User: A tyrosine on one of the target's loops sits among residues from two of the binder's helices. The target is an alpha/beta fold hydrolase from a Flavobacteriales bacterium, possibly one domain of it, and the binder is a 78-residue minibinder.

Target: MSSSRNEADPSEHEGFVQIPLQARYYTLGTSVEDSQAILLCLHGYGQLARYFLRKFDSAVGHGIHVVVPEGLHRFYLSGNEGRVGASWMTKEARAIDIQNYCVYLDHVMDQVLEGRDKRIIVLGFSQGAATAGRWIQHTARSVSDLILWAGMFPHDVDLSADASFWSEVDFHSVLGTDDPYIDDERLNAHRQPFTQAGLSMSHMEFKGAHTIEPEALNKLLDRILSH

Starting design: MDPSDLNNEEMLKFSYEQLLAQAESSGDTASAEKLRALYASGTEKGKKVIRKAHASYFLDLYPTETRSLPEILEEFAK

Modelled complex:
Amino acid sequence: MSSSRNEADPSEHEGFVQIPLQARYYTLGTSVEDSQAILLCLHGYGQLARYFLRKFDSAVGHGIHVVVPEGLHRFYLSGNEGRVGASWMTKEARAIDIQNYCVYLDHVMDQVLEGRDKRIIVLGFSQGAATAGRWIQHTARSVSDLILWAGMFPHDVDLSADASFWSEVDFHSVLGTDDPYIDDERLNAHRQPFTQAGLSMSHMEFKGAHTIEPEALNKLLDRILSH
Amino acid sequence: MDPSDLNNEEMLKFSYEQLLAQAESSGDTASAEKLRALYASGTEKGKKVIRKAHASYFLDLYPTETRSLPEILEEFAK
Repeated sequence: MSSSRNEADPSEHEGFVQIPLQARYYTLGTSVEDSQAILLCLHGYGQLARYFLRKFDSAVGHGIHVVVPEGLHRFYLSGNEGRVGASWMTKEARAIDIQNYCVYLDHVMDQVLEGRDKRIIVLGFSQGAATAGRWIQHTARSVSDLILWAGMFPHDVDLSADASFWSEVDFHSVLGTDDPYIDDERLNAHRQPFTQAGLSMSHMEFKGAHTIEPEALNKLLDRILSH
Repeated sequence: MDPSDLNNEEMLKFSYEQLLAQAESSGDTASAEKLRALYASGTEKGKKVIRKAHASYFLDLYPTETRSLPEILEEFAK
């Protein structure tokens, strides 16, 4: 097959346009005003926010306001029908997707907080872990804690270049002992950037696979919120 | 049903279907045939390759954001 369709066509032009978009999020728990903290929870690839929200049912007993935004890209999980999931990004035009979800998450937090000053804890699950790290770098808001749950800090964010900024964030890693996506290569890639930047990260394991386990979550939140 | 509670076999099937769709949409018949053979084998090595390729290509869980699907499959099949 010829590769002639790979070369640039001088008549081809790529355009970009900004459009208004309605995006959805869910909340749960203590009202913003009465809460001791906001827990912003970013789901993984192929999840919907409403179902992901259920993982936090018991966590609301900590006096927190839980916020679960939905990734902007919904798709059928299999073929062209049936169950639907959402994604924060793909490899296609990833820079645009990253820029868009960072702006989107700022808008969600602006709407939720209504000008109030609250402690913000971010939990990123799987794909959502990289989303969380990129948003924290982007936002003008202060984030006290980042929970990396079955996911990695984004590879494209250089912790060492901004170590003084990142030293203001407490990092927490949570992994299932039976998670099929975890191996020694990933664990090394997970830990090494923090060591190289002189940043510490707490670690918790639970018996389970690629999921959020409520007992582990509640134990971690007890620790975070006692501080 | 909560999609975040897919068991490991359901997640493996999802991973396989997403990778296969990507290979077919790009006309990459070699990767599509490799994926079909890996999934059909039922071996633990084949499952691991599918999971790692899916995590790398779709989940942003490995530093491989510039590699093509054939490159990812070859690297993880070593």

How does the binder sit?

Expert: That tyrosine is the target's Tyr181. The binder's first and third helices lie against it and against the target's Tyr45, with binder loops extending the interface on either side. All structures and outcomes here are predicted, and none is measured. Each candidate is compared with the template, the best design so far.

User: What does Q18K+F58M do?

Expert: Predicted affinity is about the same. In the first helix, Lys18 gives up glutamine's hydrogen bond to the target's Tyr45 but bonds to the backbone of Tyr76 and Leu77. In the third, Met58 only grazes Tyr45 and Gln127, where phenylalanine packs and makes a backbone hydrogen bond. Gains and losses may cancel, and the starting design remains the template.

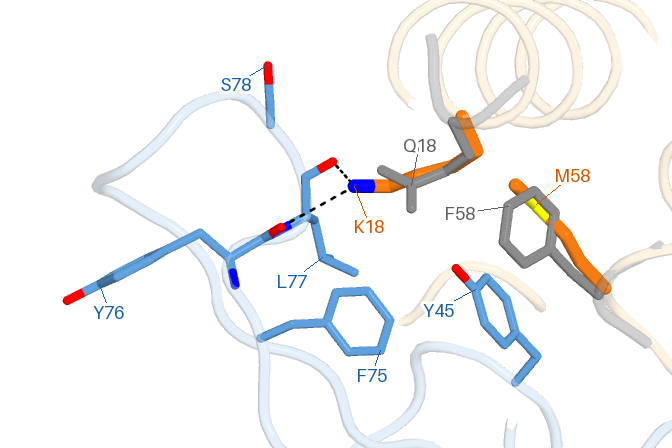
Q18K+F58M near the target's Tyr45, Tyr76 and Leu77, with old side chains gray, new ones orange and target residues blue. Dashes in these pictures mark polar contacts in a single prediction; the description keeps to bonds found in a majority of the models.

User: And P3N+P63K, both in loops?

Expert: The candidate is level with the template by the score, so neither replacement is kept. Position 3 only brushes the target around Gly46 with either residue, and Lys63 rests on the target's His155 as proline does.

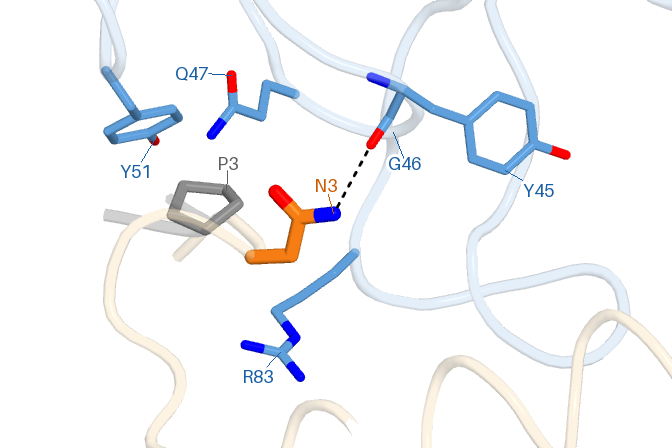
P3N beside the target's Gly46, Gln47 and Arg83.

User: What about F14V in the first helix?

Expert: The modelled interaction is essentially unchanged. Phe14 packs against the target's Tyr45 and Leu77, while the smaller valine hardly reaches Leu77. The binder also loses two contacts with Tyr181 and picks up packing on Arg83 and Met152, which may compensate. The template keeps Phe14.

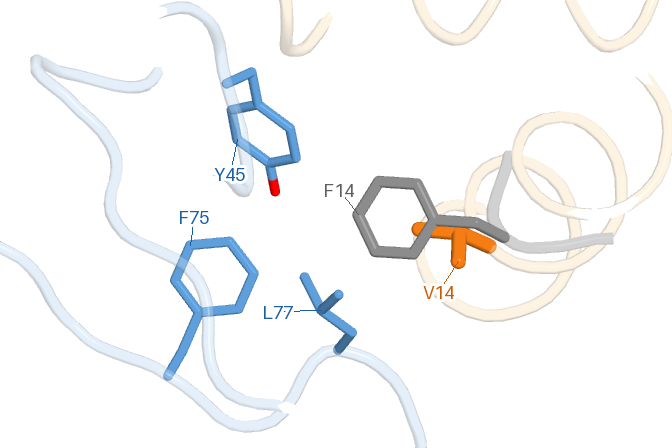
F14V with the target's Tyr45, Phe75 and Leu77.

User: How does R51P fare?

Expert: It is computed to be unfavorable. Arg51, in the third helix, lies against the target's Pro180 and Tyr181, but the proline candidate cannot be placed reliably. Proline lacks the backbone NH a helix needs, so a distorted helix is a plausible cause.

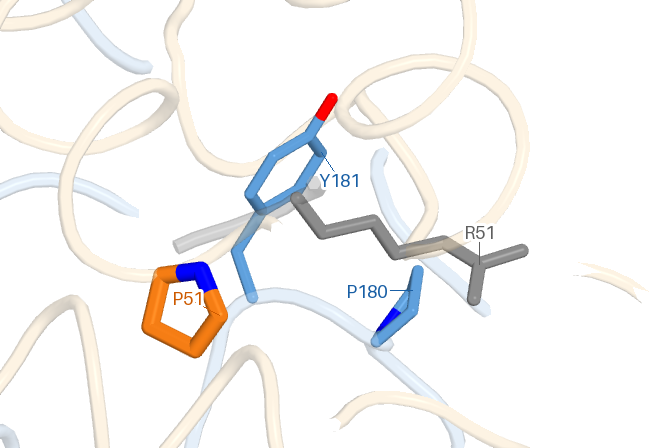
R51P laid onto the earlier design's pose, by the target's Pro180 and Tyr181.

User: What happens with I72Y in the fourth helix?

Expert: Predicted affinity holds steady. Ile72 only skims the target's Lys91, and tyrosine finds no lasting partner, so the position looks peripheral. The template is unchanged.

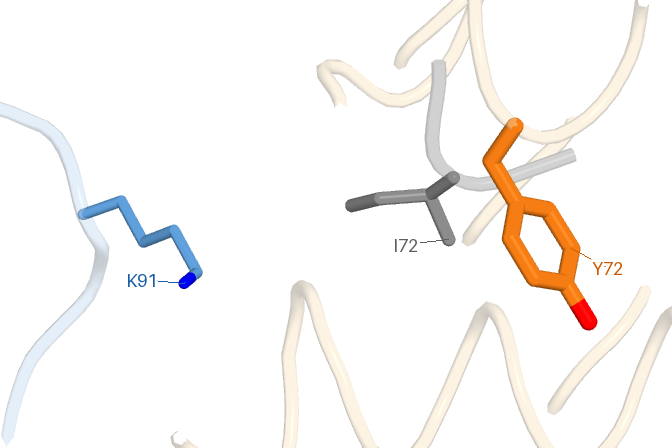
I72Y near the target's Lys91.

User: And L59A+Y62R?

Expert: Predicted affinity is far lower. In the template, Leu59 of the third helix packs against the target's Tyr45 and Tyr181, and Tyr62 in the following loop rests on Arg186. The candidate has no dependable pose. Alanine removes hydrophobic bulk and arginine brings a positive charge toward Arg186, but the pair cannot show which matters more.

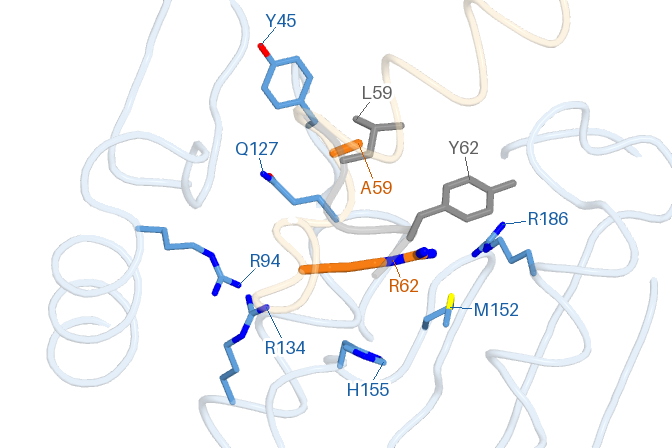
L59A+Y62R laid onto the earlier design's pose, with target residues including Tyr45, Arg134 and Arg186.

User: What does R67E do, further along that loop?

Expert: The modelled interaction gets much stronger, and this candidate becomes the template. Arg67 makes only glancing contact with the target's Lys91, whereas Glu67 packs against it and forms a salt bridge with Arg94. Both target residues are positive, so removing a like charge probably helps. The binder's Leu61 also gains packing on Ile182.

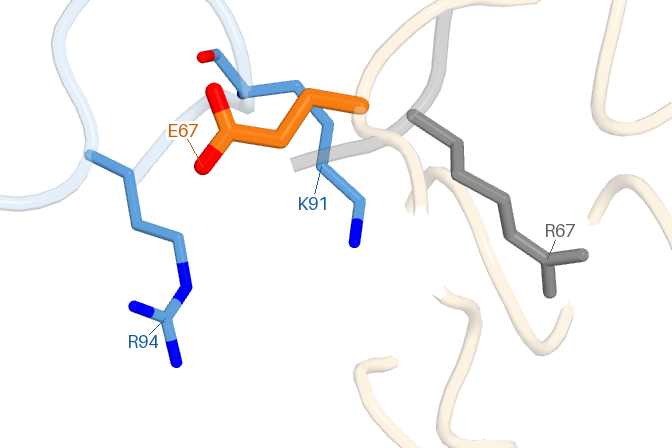
R67E by the target's Lys91 and Arg94, with the old binder laid onto the new pose.

User: What comes of M11R+H54F?

Expert: Predicted affinity increases, and both replacements enter the template. In the first helix, Arg11 retains methionine's packing on the target's Pro180 and His210, adds Tyr181, and hydrogen-bonds to the His210 backbone. In the third, Phe54 sits against Tyr45 and Tyr181 as histidine does, with a more hydrophobic ring that may suit them better. Neither replacement appears alone, so the credit cannot be divided.

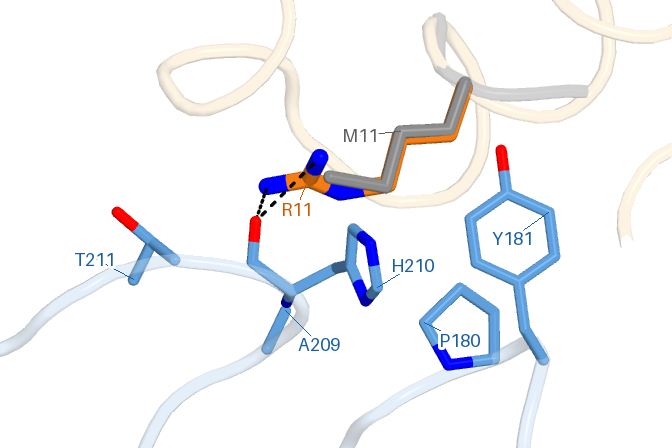
M11R with the target's Pro180, Tyr181 and His210.

User: Does D2E change anything?

Expert: By the score, the two designs are about equal. Asp2, in the binder's opening loop, packs on and hydrogen-bonds to the target's Gln47. The longer glutamate lies against Tyr51 instead, apparently an even trade, and Asp2 stays.

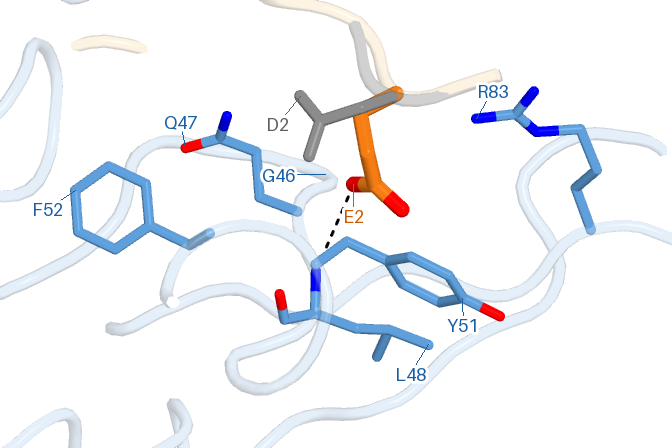
D2E with the target's Gln47, Tyr51 and Arg83.

User: What about the charge reversal E71K?

Expert: It is computed to be neutral and is not kept. Neither residue at this fourth-helix position holds a contact with the target, which probably explains why the charge matters so little.

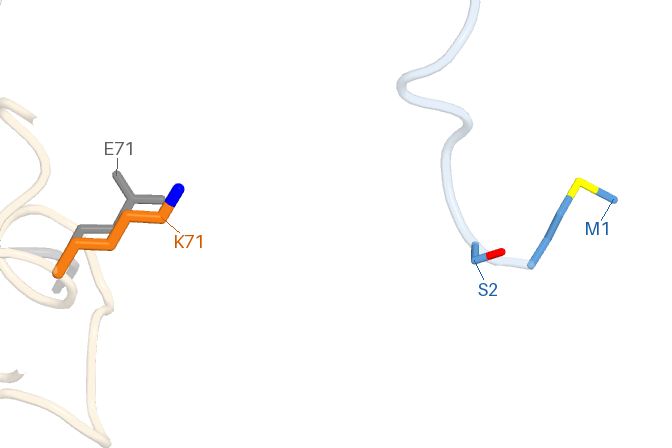
E71K with the target's Met1 and Ser2.

User: And R51I?

Expert: Predicted affinity barely moves, so Arg51 remains. Isoleucine keeps the packing on the target's Tyr181 and lets go of Pro180. Arginine's charge and reach thus seem dispensable, which supports the idea that proline's trouble here comes from its backbone.

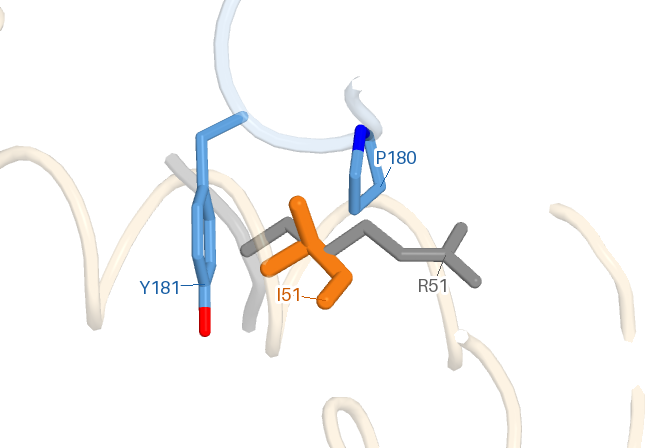
R51I against the target's Pro180 and Tyr181.

User: How does L61P do, in the loop after the third helix?

Expert: The modelled interaction gets weaker. Leu61 fits against the target's Gly151, Met152 and Ile182 and makes a backbone hydrogen bond to Arg186, while proline keeps only Met152. The binder's neighboring Leu59 and Asp60 lose their packing on Tyr45 and Ala130. The short, rigid ring likely underfills the site and reshapes the loop.

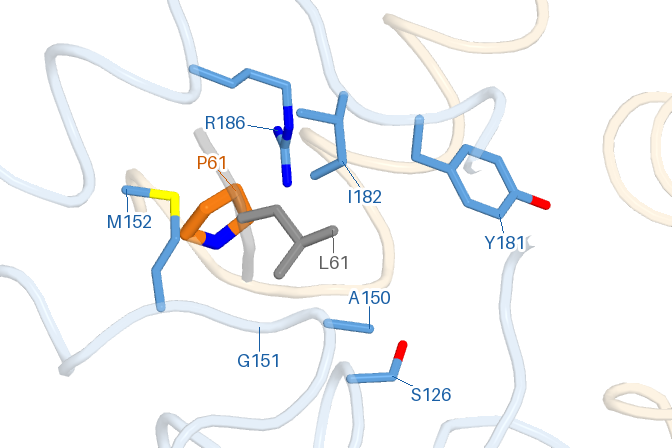
L61P among the target's Gly151, Met152, Ile182 and Arg186.

User: What is the result for Y62R+E67L?

Expert: This candidate is inferior by the score. Tyr62 hydrogen-bonds to the backbone of the target's Tyr181 and packs on Arg186, and arginine exchanges both for a salt bridge with Asp183. Leu67 loses the Arg94 salt bridge and scarcely meets Lys91. The binder's Glu65 also ends up near the like-charged Asp156. Both candidates carrying Y62R lose ground, which casts suspicion on it, though each has a second replacement.

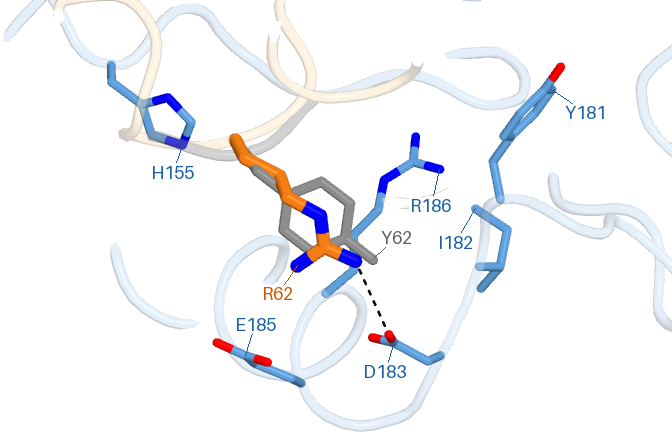
Y62R with the target's Tyr181, Asp183 and Arg186.

User: And P70M+E71F?

Expert: Predicted affinity shows no real change, and the template stands. These fourth-helix positions make no persistent contact with the target before or after, so the added hydrophobic surface appears to go unused.

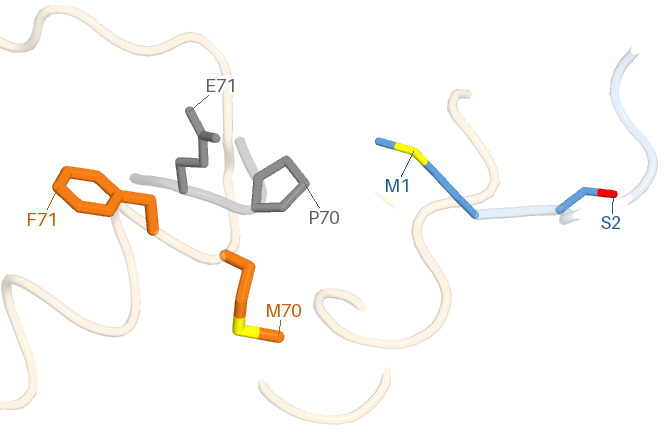
P70M+E71F with the target's Met1 and Ser2.

User: What does E67M do?

Expert: Predicted affinity is higher, making this the template. Met67 gives up glutamate's side-chain contacts with the target's Lys91 and Arg94 and makes a backbone hydrogen bond to Lys91. The binder's Thr64 and Glu65 gain backbone bonds to Lys91 too, so the loop may settle better around it. The salt bridge is evidently not required, and much of the earlier gain may come from simply removing arginine.

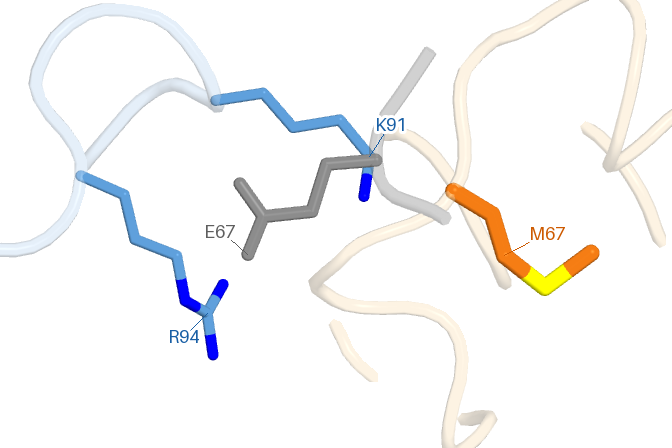
E67M beside the target's Lys91 and Arg94.

User: Which design is best overall?

Expert: The one carrying M11R+H54F+R67M relative to the start. Its predicted affinity is far higher than the starting design's, and its interface is modelled with confidence.

Final design: MDPSDLNNEERLKFSYEQLLAQAESSGDTASAEKLRALYASGTEKGKKVIRKAFASYFLDLYPTETMSLPEILEEFAK

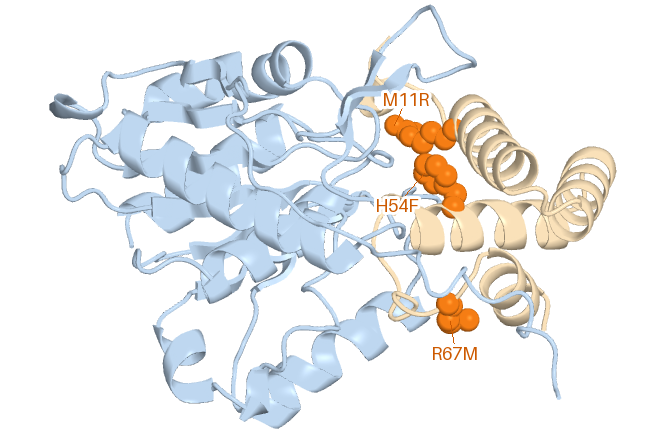
The whole final complex, with the target pale blue, the binder pale orange and side chains that differ from the start as orange spheres.

User: So what does this target want from a binder?

Expert: The predictions favor hydrophobic packing around the target's Tyr45 and Tyr181, supplied by the binder's Phe54, Ala55, Phe58 and Leu59, with hydrogen bonds from Ser15 and Gln18 alongside. Arg11, reaching the target's His210 backbone, is favored together with Phe54.

In the loop after the third helix, they favor leucine at 61 against the target's Gly151, Met152 and Ile182, and probably tyrosine at 62 against Arg186. At 67, beside the target's Lys91 and Arg94, methionine does best, followed by glutamate. The binder's Asp5, Lys52 and Asp60 form salt bridges with Lys55, Asp183 and Arg134, though no candidate tests them.

Binder positions 2, 3, 14, 18, 58, 63 and 70 to 72 tolerate the replacements tried without gain, as does 51 with isoleucine. The predictions argue against proline at 51 or 61, arginine at 67, and Y62R paired with either L59A or E67L.